The binder covered a patch made largely of loops on a bacterial SCP domain-containing protein, together with a short stretch of strand and part of a helix. The surface mixed aromatic side chains with polar and charged ones. All structures and binding outcomes described here came from computational prediction, and none was measured.

Target sequence: MLDLTNAARAQGRTCGATAYAAAPALTLNTQLGQAAQGHAADMAAQNYFSHTSKDGRTAGQRIAAAGYAYRTWGENIIAGQPTAQAAVDGWLKSEGHCKNIMNPNFRELGVGYAYKSGTEFGHYWVQNLGTR

The starting design, a 90-residue minibinder: QSLPELVEKMEEVSKEKKVIEFVVKAIKELAEKAGISEEEAVELFSKILKKSGEVHDAMREFFVEIRKKYPQAKELVKKFVKEFLKLISQ

Computed backbone of the complex, before any changes:
């Protein structure tokens, strides 16, 4: 996930009608990762798909609860894609998700993935992006 | 909300004509199977889309909501999920 996200950021691209220059490489952050993994696991375990978790928290609230003192944050979620490559490709096709990936203000990345047989989508991916 | 109004809202946030056409088809067929009006299904999808801001995400959440609320539509939801994932992977 990190290398694929950074490969996308390494070259300029257009998200919808908005042109983005190449953005600096992201680095992994454990706290963003904990928030991302917790949400991926929750969506799989409870068979739902939303930025708002079942306990009513937003992504920013989950990120803060993990101890990440964000200045800014972003979240991409996707479900049904069986590989990290398919997840990143799916995000890049959508304007809002593409804008999150290409935002030059984000410096750090956390990733979550869960699989659960019998859920609507099987595979659940979370990408949390942040700046402190 | 009406179906034409929903199409306009989707076009504001997506240029994927085939995906928008798929959403229209899924709403109509799932509404029929669920035993609800097209207007009720459109209103549900519109509410989800307003919250999410993304057509792909809204379609996923809509599938989950329809299956949850209208178990008689479960198999048709499964069919549309497979078609949706295939469509967006191209």
């Amino acid at each position: 996930m990190l290398d694929l996200t950074n490969a996308a950021r390494a070259q300029g691209r257009t998200c919808g009608a908005t042109a983005y220059a190449a953005a600096p490489a992201l680095t992994l952050n454990t706290q963003l990762g904990q928030a991302a993994q917790g949400h991926a696991a929750d969506m799989a375990a409870q068979n739902y798909f939303s930025h708002t978790s079942k306990d009513g928290r937003t992504a920013g609230q989950r990120i803060a609860a993990a101890g990440y003192a964000y200045r800014t944050w972003g979240e991409n979620i996707i479900a049904g894609q069986p590989t990290a490559q398919a997840a990143v490709d799916g995000w890049l096709k959508s304007e809002g998700h593409c804008k999150n990936i290409m935002n030059p203000n984000f410096r750090e990345l956390g990733v979550g993935y869960a699989y659960k047989s019998g859920t609507e989508f099987g595979h659940y991916w979370v990408q949390n992006l942040g700046t402190r | 909300q009406s179906l034409p109004e929903l199409v306009e809202k989707m076009e504001e946030v997506s240029k994927e004509k085939k995906v928008i056409e798929f959403v229209v088809k899924a709403i109509k067929e799932l509404a029929e199977k669920a035993g609800i009006s097209e207007e009720e299904a459109v209103e549900l999808f519109s509410k989800i889309l307003k919250k999410s801001g993304e057509v792909h995400d809204a379609m996923r959440e809509f599938f989950v909501e329809i299956r949850k609320k209208y178990p008689q539509a479960k198999e048709l939801v499964k069919k549309f999920v497979k078609e949706f994932l295939k469509l967006i992977s191209q």

The binder faced the target mainly with helices 4 and 5. Each mutant was built on the parent, the best design at that point, and compared with it.

For binding to the target, Asp57Trp was predicted to be strongly detrimental. In the parent, Asp57 of binder helix 4 lay against target Phe49 and hydrogen-bonded to target His97. The mutant could not be placed on the target reliably. The indole was probably a poor fit for a site that had held a small hydrogen-bond acceptor.

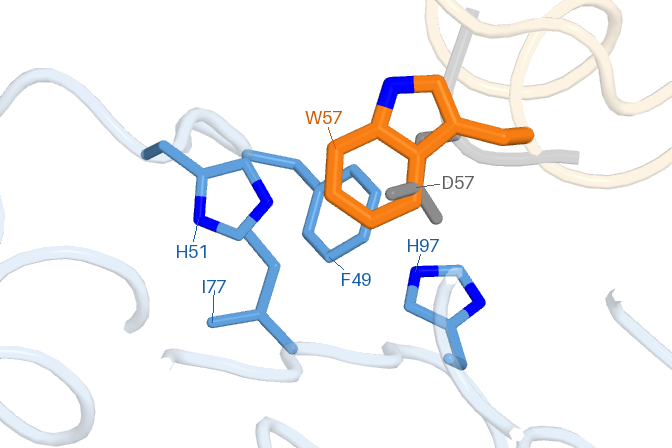
Asp57Trp near target Phe49, His51, Ile77 and His97, with the old side chain in gray, the new one in orange and target residues in blue. These views use one predicted model apiece and draw its polar contacts as dashes; only those that persist from model to model count as bonds in the text.

With Leu85Ala, modelled recognition of the target deteriorated sharply. Leu85, in binder helix 5, had rested on target Gly80, and the mutant had no dependable bound arrangement. Glycine leaves the backbone open to a neighbouring side chain, and alanine was perhaps too short to cover it.

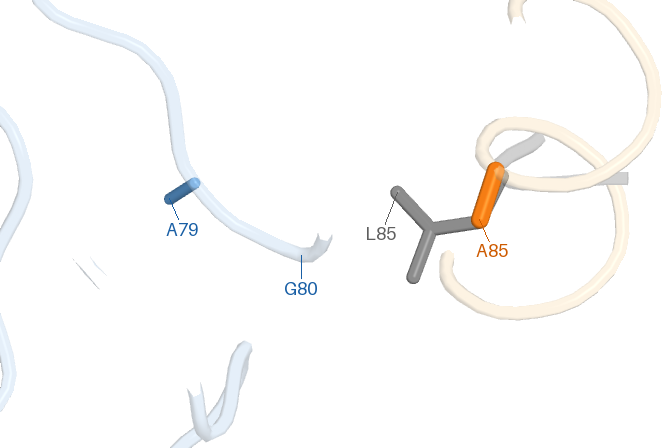
Leu85Ala beside target Ala79 and Gly80.

As far as predicted binding went, Val81Arg was highly detrimental. Val81 of binder helix 5 had touched target Glu120 and Phe121. Although arginine might in principle pair with that glutamate, no trustworthy complex emerged, suggesting that this spot suited a compact nonpolar group better than a long charged one.

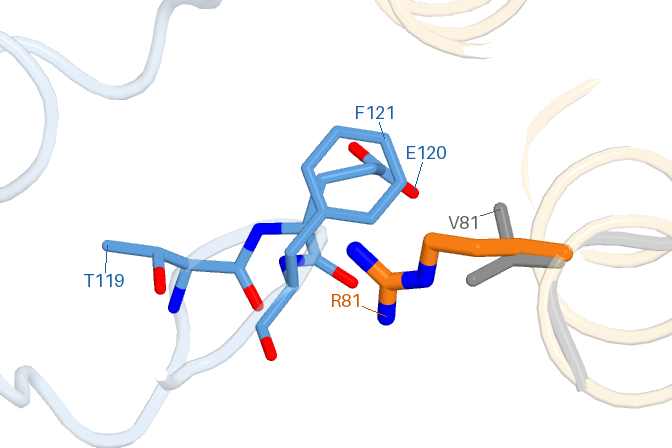
Val81Arg, laid onto the parent's pose, with target Thr119, Glu120 and Phe121.

The computed grip of the Arg60Asp mutant loosened greatly. Arg60 of binder helix 4 had lain against target Phe49, Ala79 and Phe121, with hydrogen bonds to the Ala79 backbone and to Gln81. The mutant's placement was uncertain. Aspartate probably covered little of this hydrophobic surface and would have brought a negative charge up against it.

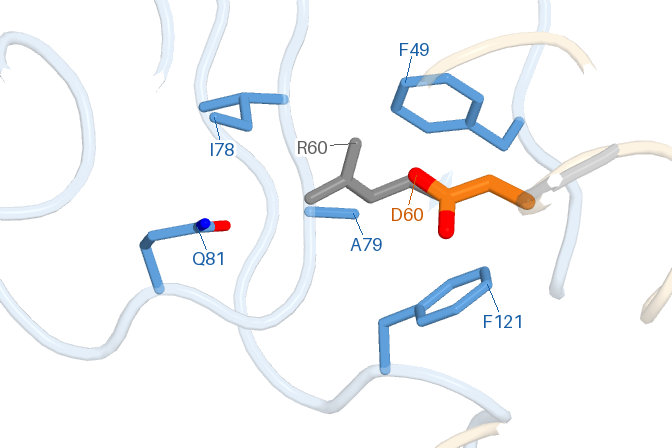
Arg60Asp, laid onto the parent's pose, with target Phe49, Ile78, Ala79, Gln81 and Phe121.

The mutant combining Arg60Met and Arg67Lys showed reduced binding in the prediction. Met60 kept the nonpolar contacts of arginine but lost its hydrogen bonds. Lys67, also in helix 4, preserved the salt bridge to target Glu120 and leaned against that residue. Elsewhere, binder Asp57 gained a hydrogen bond to target His51, and binder Ser89 gained bonds to target Gln81 and, through backbone, Lys93. These gains evidently did not compensate, and the loss could not be assigned to either edit alone.

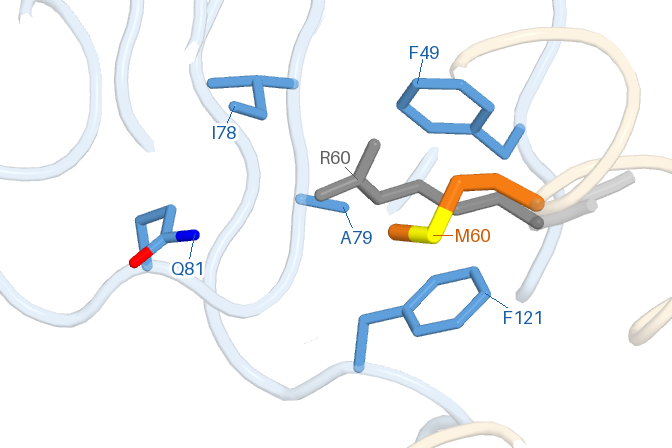
Arg60Met among target Phe49, Ile78, Ala79, Gln81 and Phe121.

The Glu54Asp edit was predicted to help binding. In the binder loop before helix 4, Glu54 had hydrogen-bonded to target Ser94 and the Gly96 backbone while touching Gly96 and His97. Asp54 kept the Ser94 bond and the His97 contact but let go of Gly96. The contacts did not explain the gain, though a shorter acid may have been easier to hold in place. This mutant became the parent.

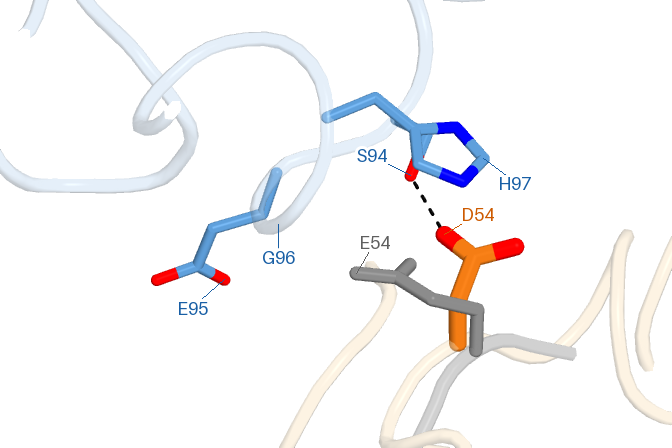
Glu54Asp next to target Ser94, Glu95, Gly96 and His97.

For modelled binding, Val13His was about neutral. Val13 of binder helix 1 had only grazed target Glu95, and histidine made no lasting contact, so there was apparently little to lose. The parent was kept.

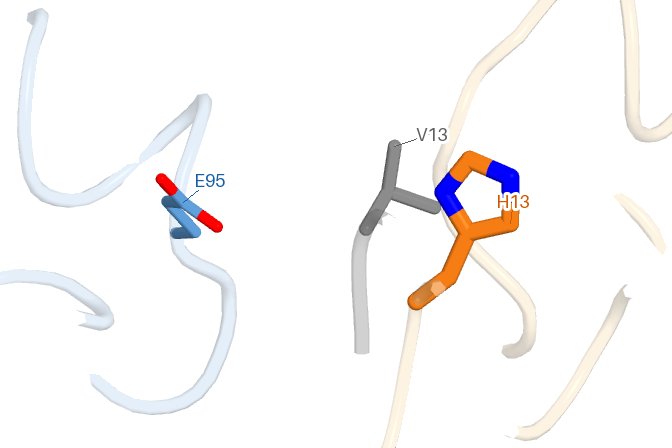
Val13His near target Glu95.

When Glu61Arg was made, predicted recognition deteriorated severely. Glu61 of binder helix 4 had merely brushed target Phe49 and Ser50, yet the mutant could not be docked with any certainty. Such faint contacts did not account for the result. The added length or reversed charge may have disturbed the interface beside it.

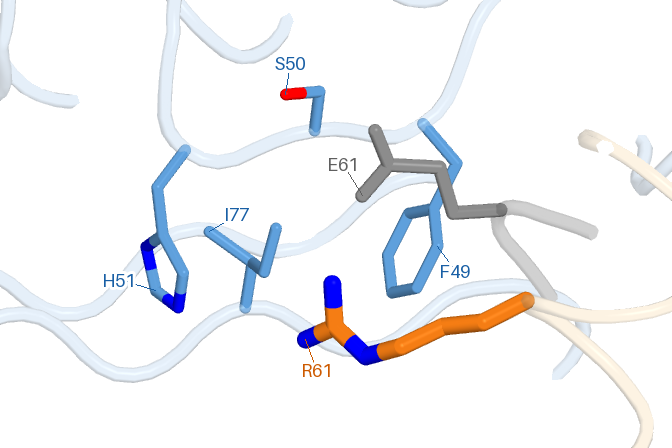
Glu61Arg with target Phe49, Ser50, His51 and Ile77.

As far as computed binding went, Glu16Gln was essentially neutral. This binder loop position skimmed target Lys93 both before and after, so its charge seemed to contribute little. The edit was not carried forward.

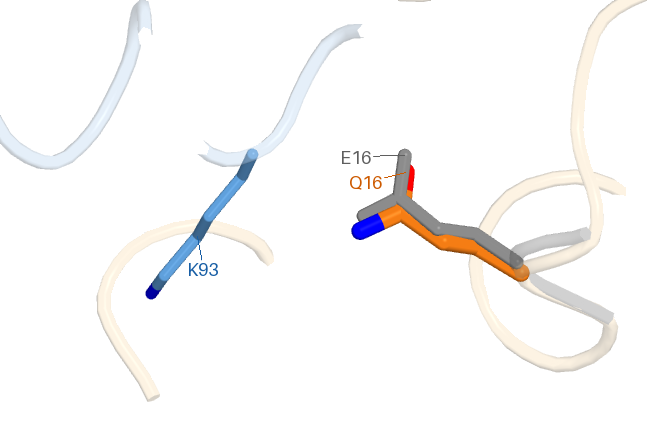
Glu16Gln near target Lys93.

The predicted grip of the Arg60Phe mutant tightened. Phenylalanine gave up arginine's hydrogen bonds to target Ala79 and Gln81, kept the contacts with Phe49, Ala79 and Phe121, and also reached Ile78. Binder His56 settled against target Lys93 and Ser94, binder Asp57 gained a bond to target His51, and binder Val64 lost touch with target Tyr48. A broad, rigid ring probably filled this hydrophobic site well enough to outweigh the lost bonds. Methionine had lost them too, but had not reached Ile78 and had been tested only alongside another edit. This mutant, carrying Asp54 and Phe60, became the parent.

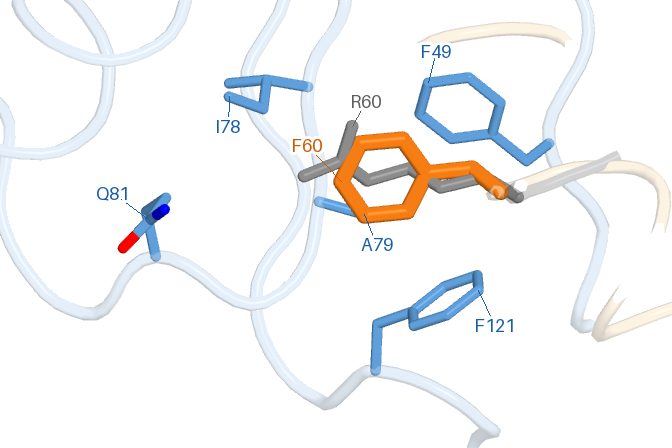
Arg60Phe among target Phe49, Ile78, Ala79, Gln81 and Phe121.

The Ser89Asp mutant showed weaker modelled binding. Ser89, at the end of binder helix 5, had hydrogen-bonded to target Gln81, whereas Asp89 made a backbone hydrogen bond with target Lys93 instead. The small hydroxyl, able to donate as well as accept, seemed the better partner for the glutamine.

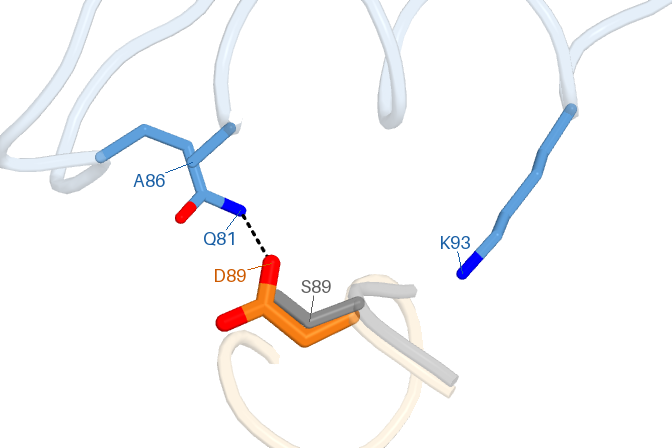
Ser89Asp with target Gln81, Ala86 and Lys93.

The Phe63Leu edit was roughly neutral for predicted binding. Phe63 of binder helix 4 had sat against target Phe121, which leucine scarcely reached. Binder Val64 picked up target Asn47 and Tyr48, and binder Lys68 bonded to the backbone of target Gln46, while binder His56 lost target Lys93. The gains and losses may have cancelled, and Phe63 stayed.

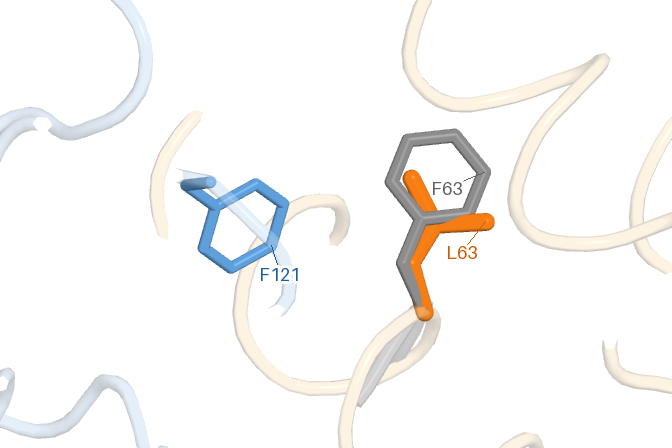
Phe63Leu beside target Phe121.

For computed binding, Glu8Lys was close to neutral. Neither side chain at this position in binder helix 1 made a persistent contact with the target, which was probably why the charge reversal was tolerated. The parent stood.

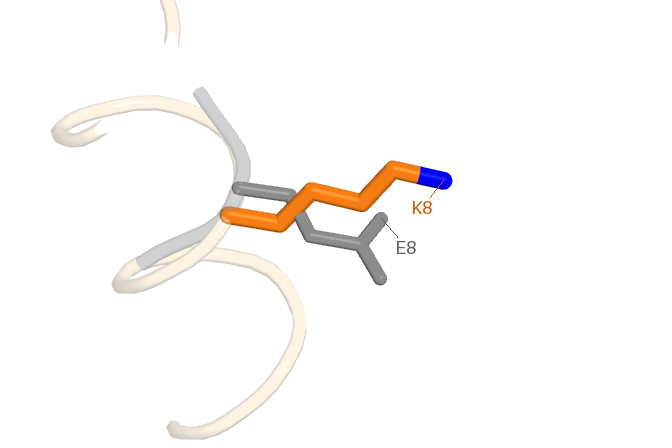
Glu8Lys, with no target residue close enough to be drawn.

With Lys68Gln, predicted recognition continued much as before. Lys68 of binder helix 4 had been close to the like charge of target Lys54. Glutamine removed that pairing and hydrogen-bonded to the backbone of target Asn47, while binder His56 lost its contact with target Lys93. Relieving the apparent repulsion brought no net benefit, and Lys68 was retained.

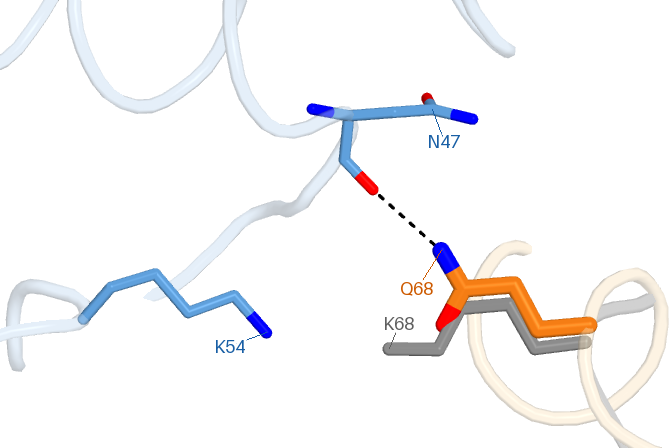
Lys68Gln with target Asn47 and Lys54.

As far as modelled binding went, the pairing of Asp54Asn and Asp57Glu was strongly detrimental. Asn54 still hydrogen-bonded to target Ser94. Glu57 kept the Phe49 contact and the bonds to target His51 and His97, and additionally pressed against Ile77 and both histidines. More contact thus did not mean a better design, and the contacts left the drop unexplained. Crowding at 57 or the lost charge at 54 could have been responsible, but neither edit was tested alone.

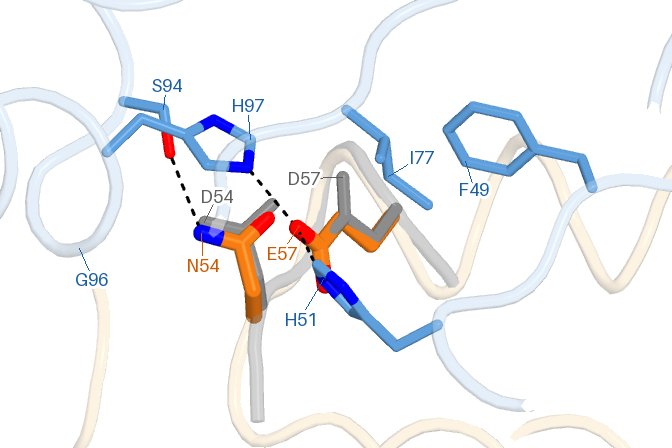
Asp57Glu and Asp54Asn with target Phe49, His51, Ile77, Ser94, Gly96 and His97.

The grip of the mutant carrying Ala41Ile and Glu43Lys was predicted to tighten. Both positions lay in binder helix 3, and neither engaged the target consistently before or after. Binder Val64 did regain its contact with target Tyr48. Any effect was presumably indirect, perhaps through the packing of the binder's helices, and neither edit could be credited separately. Both were kept.

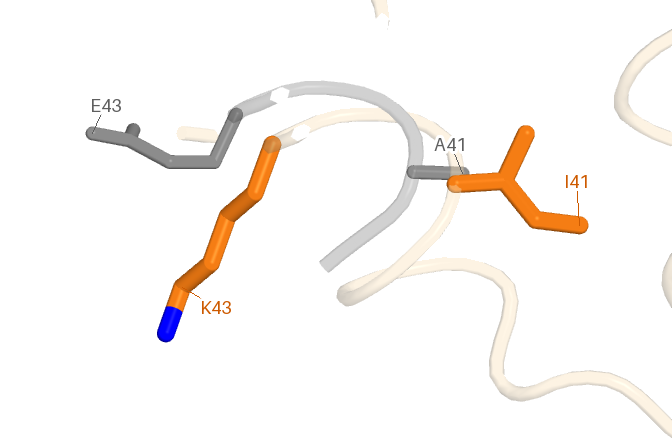
Ala41Ile and Glu43Lys, with no target residue close enough to be drawn.

That mutant was the best design overall. It carried Ala41Ile, Glu43Lys, Glu54Asp and Arg60Phe, had a confidently modelled interface, and was predicted to bind far better than the starting design.

Final sequence: QSLPELVEKMEEVSKEKKVIEFVVKAIKELAEKAGISEEEIVKLFSKILKKSGDVHDAMFEFFVEIRKKYPQAKELVKKFVKEFLKLISQ

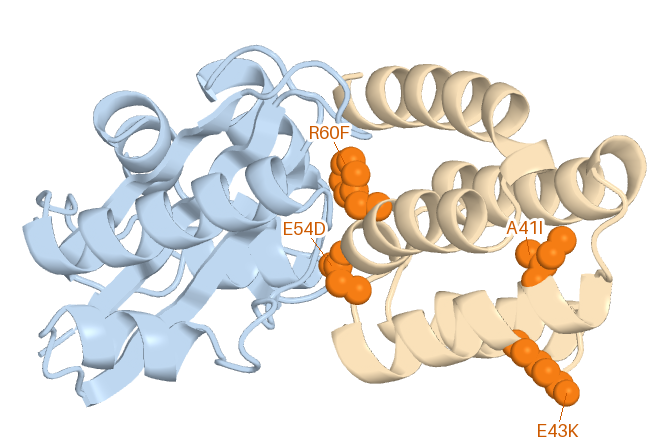
The whole final complex, with the target in pale blue, the binder in pale orange and side chains that differ from the start as orange spheres.

The predictions favored a nonpolar centre with small polar side chains around it. Binder position 60 did best as an aromatic ring against target Phe49, Ile78, Ala79 and Phe121. Around it, binder Val64 and Val81 met target Phe121, as did Phe63, where leucine also served, and binder Leu85 covered target Gly80. At the rim, the favored pairings were binder Asp54 with target Ser94, Asp57 with target His51 and His97, and Ser89 with target Gln81, while binder Arg67 held a salt bridge to target Glu120. The predictions argued against tryptophan at binder position 57, aspartate at 60 or 89, arginine at 61 or 81, and trimming Leu85 to alanine. They also disfavored Asn54 together with Glu57, and Met60 together with Lys67. The edits tried at binder positions 8, 13, 16 and 68 made little difference.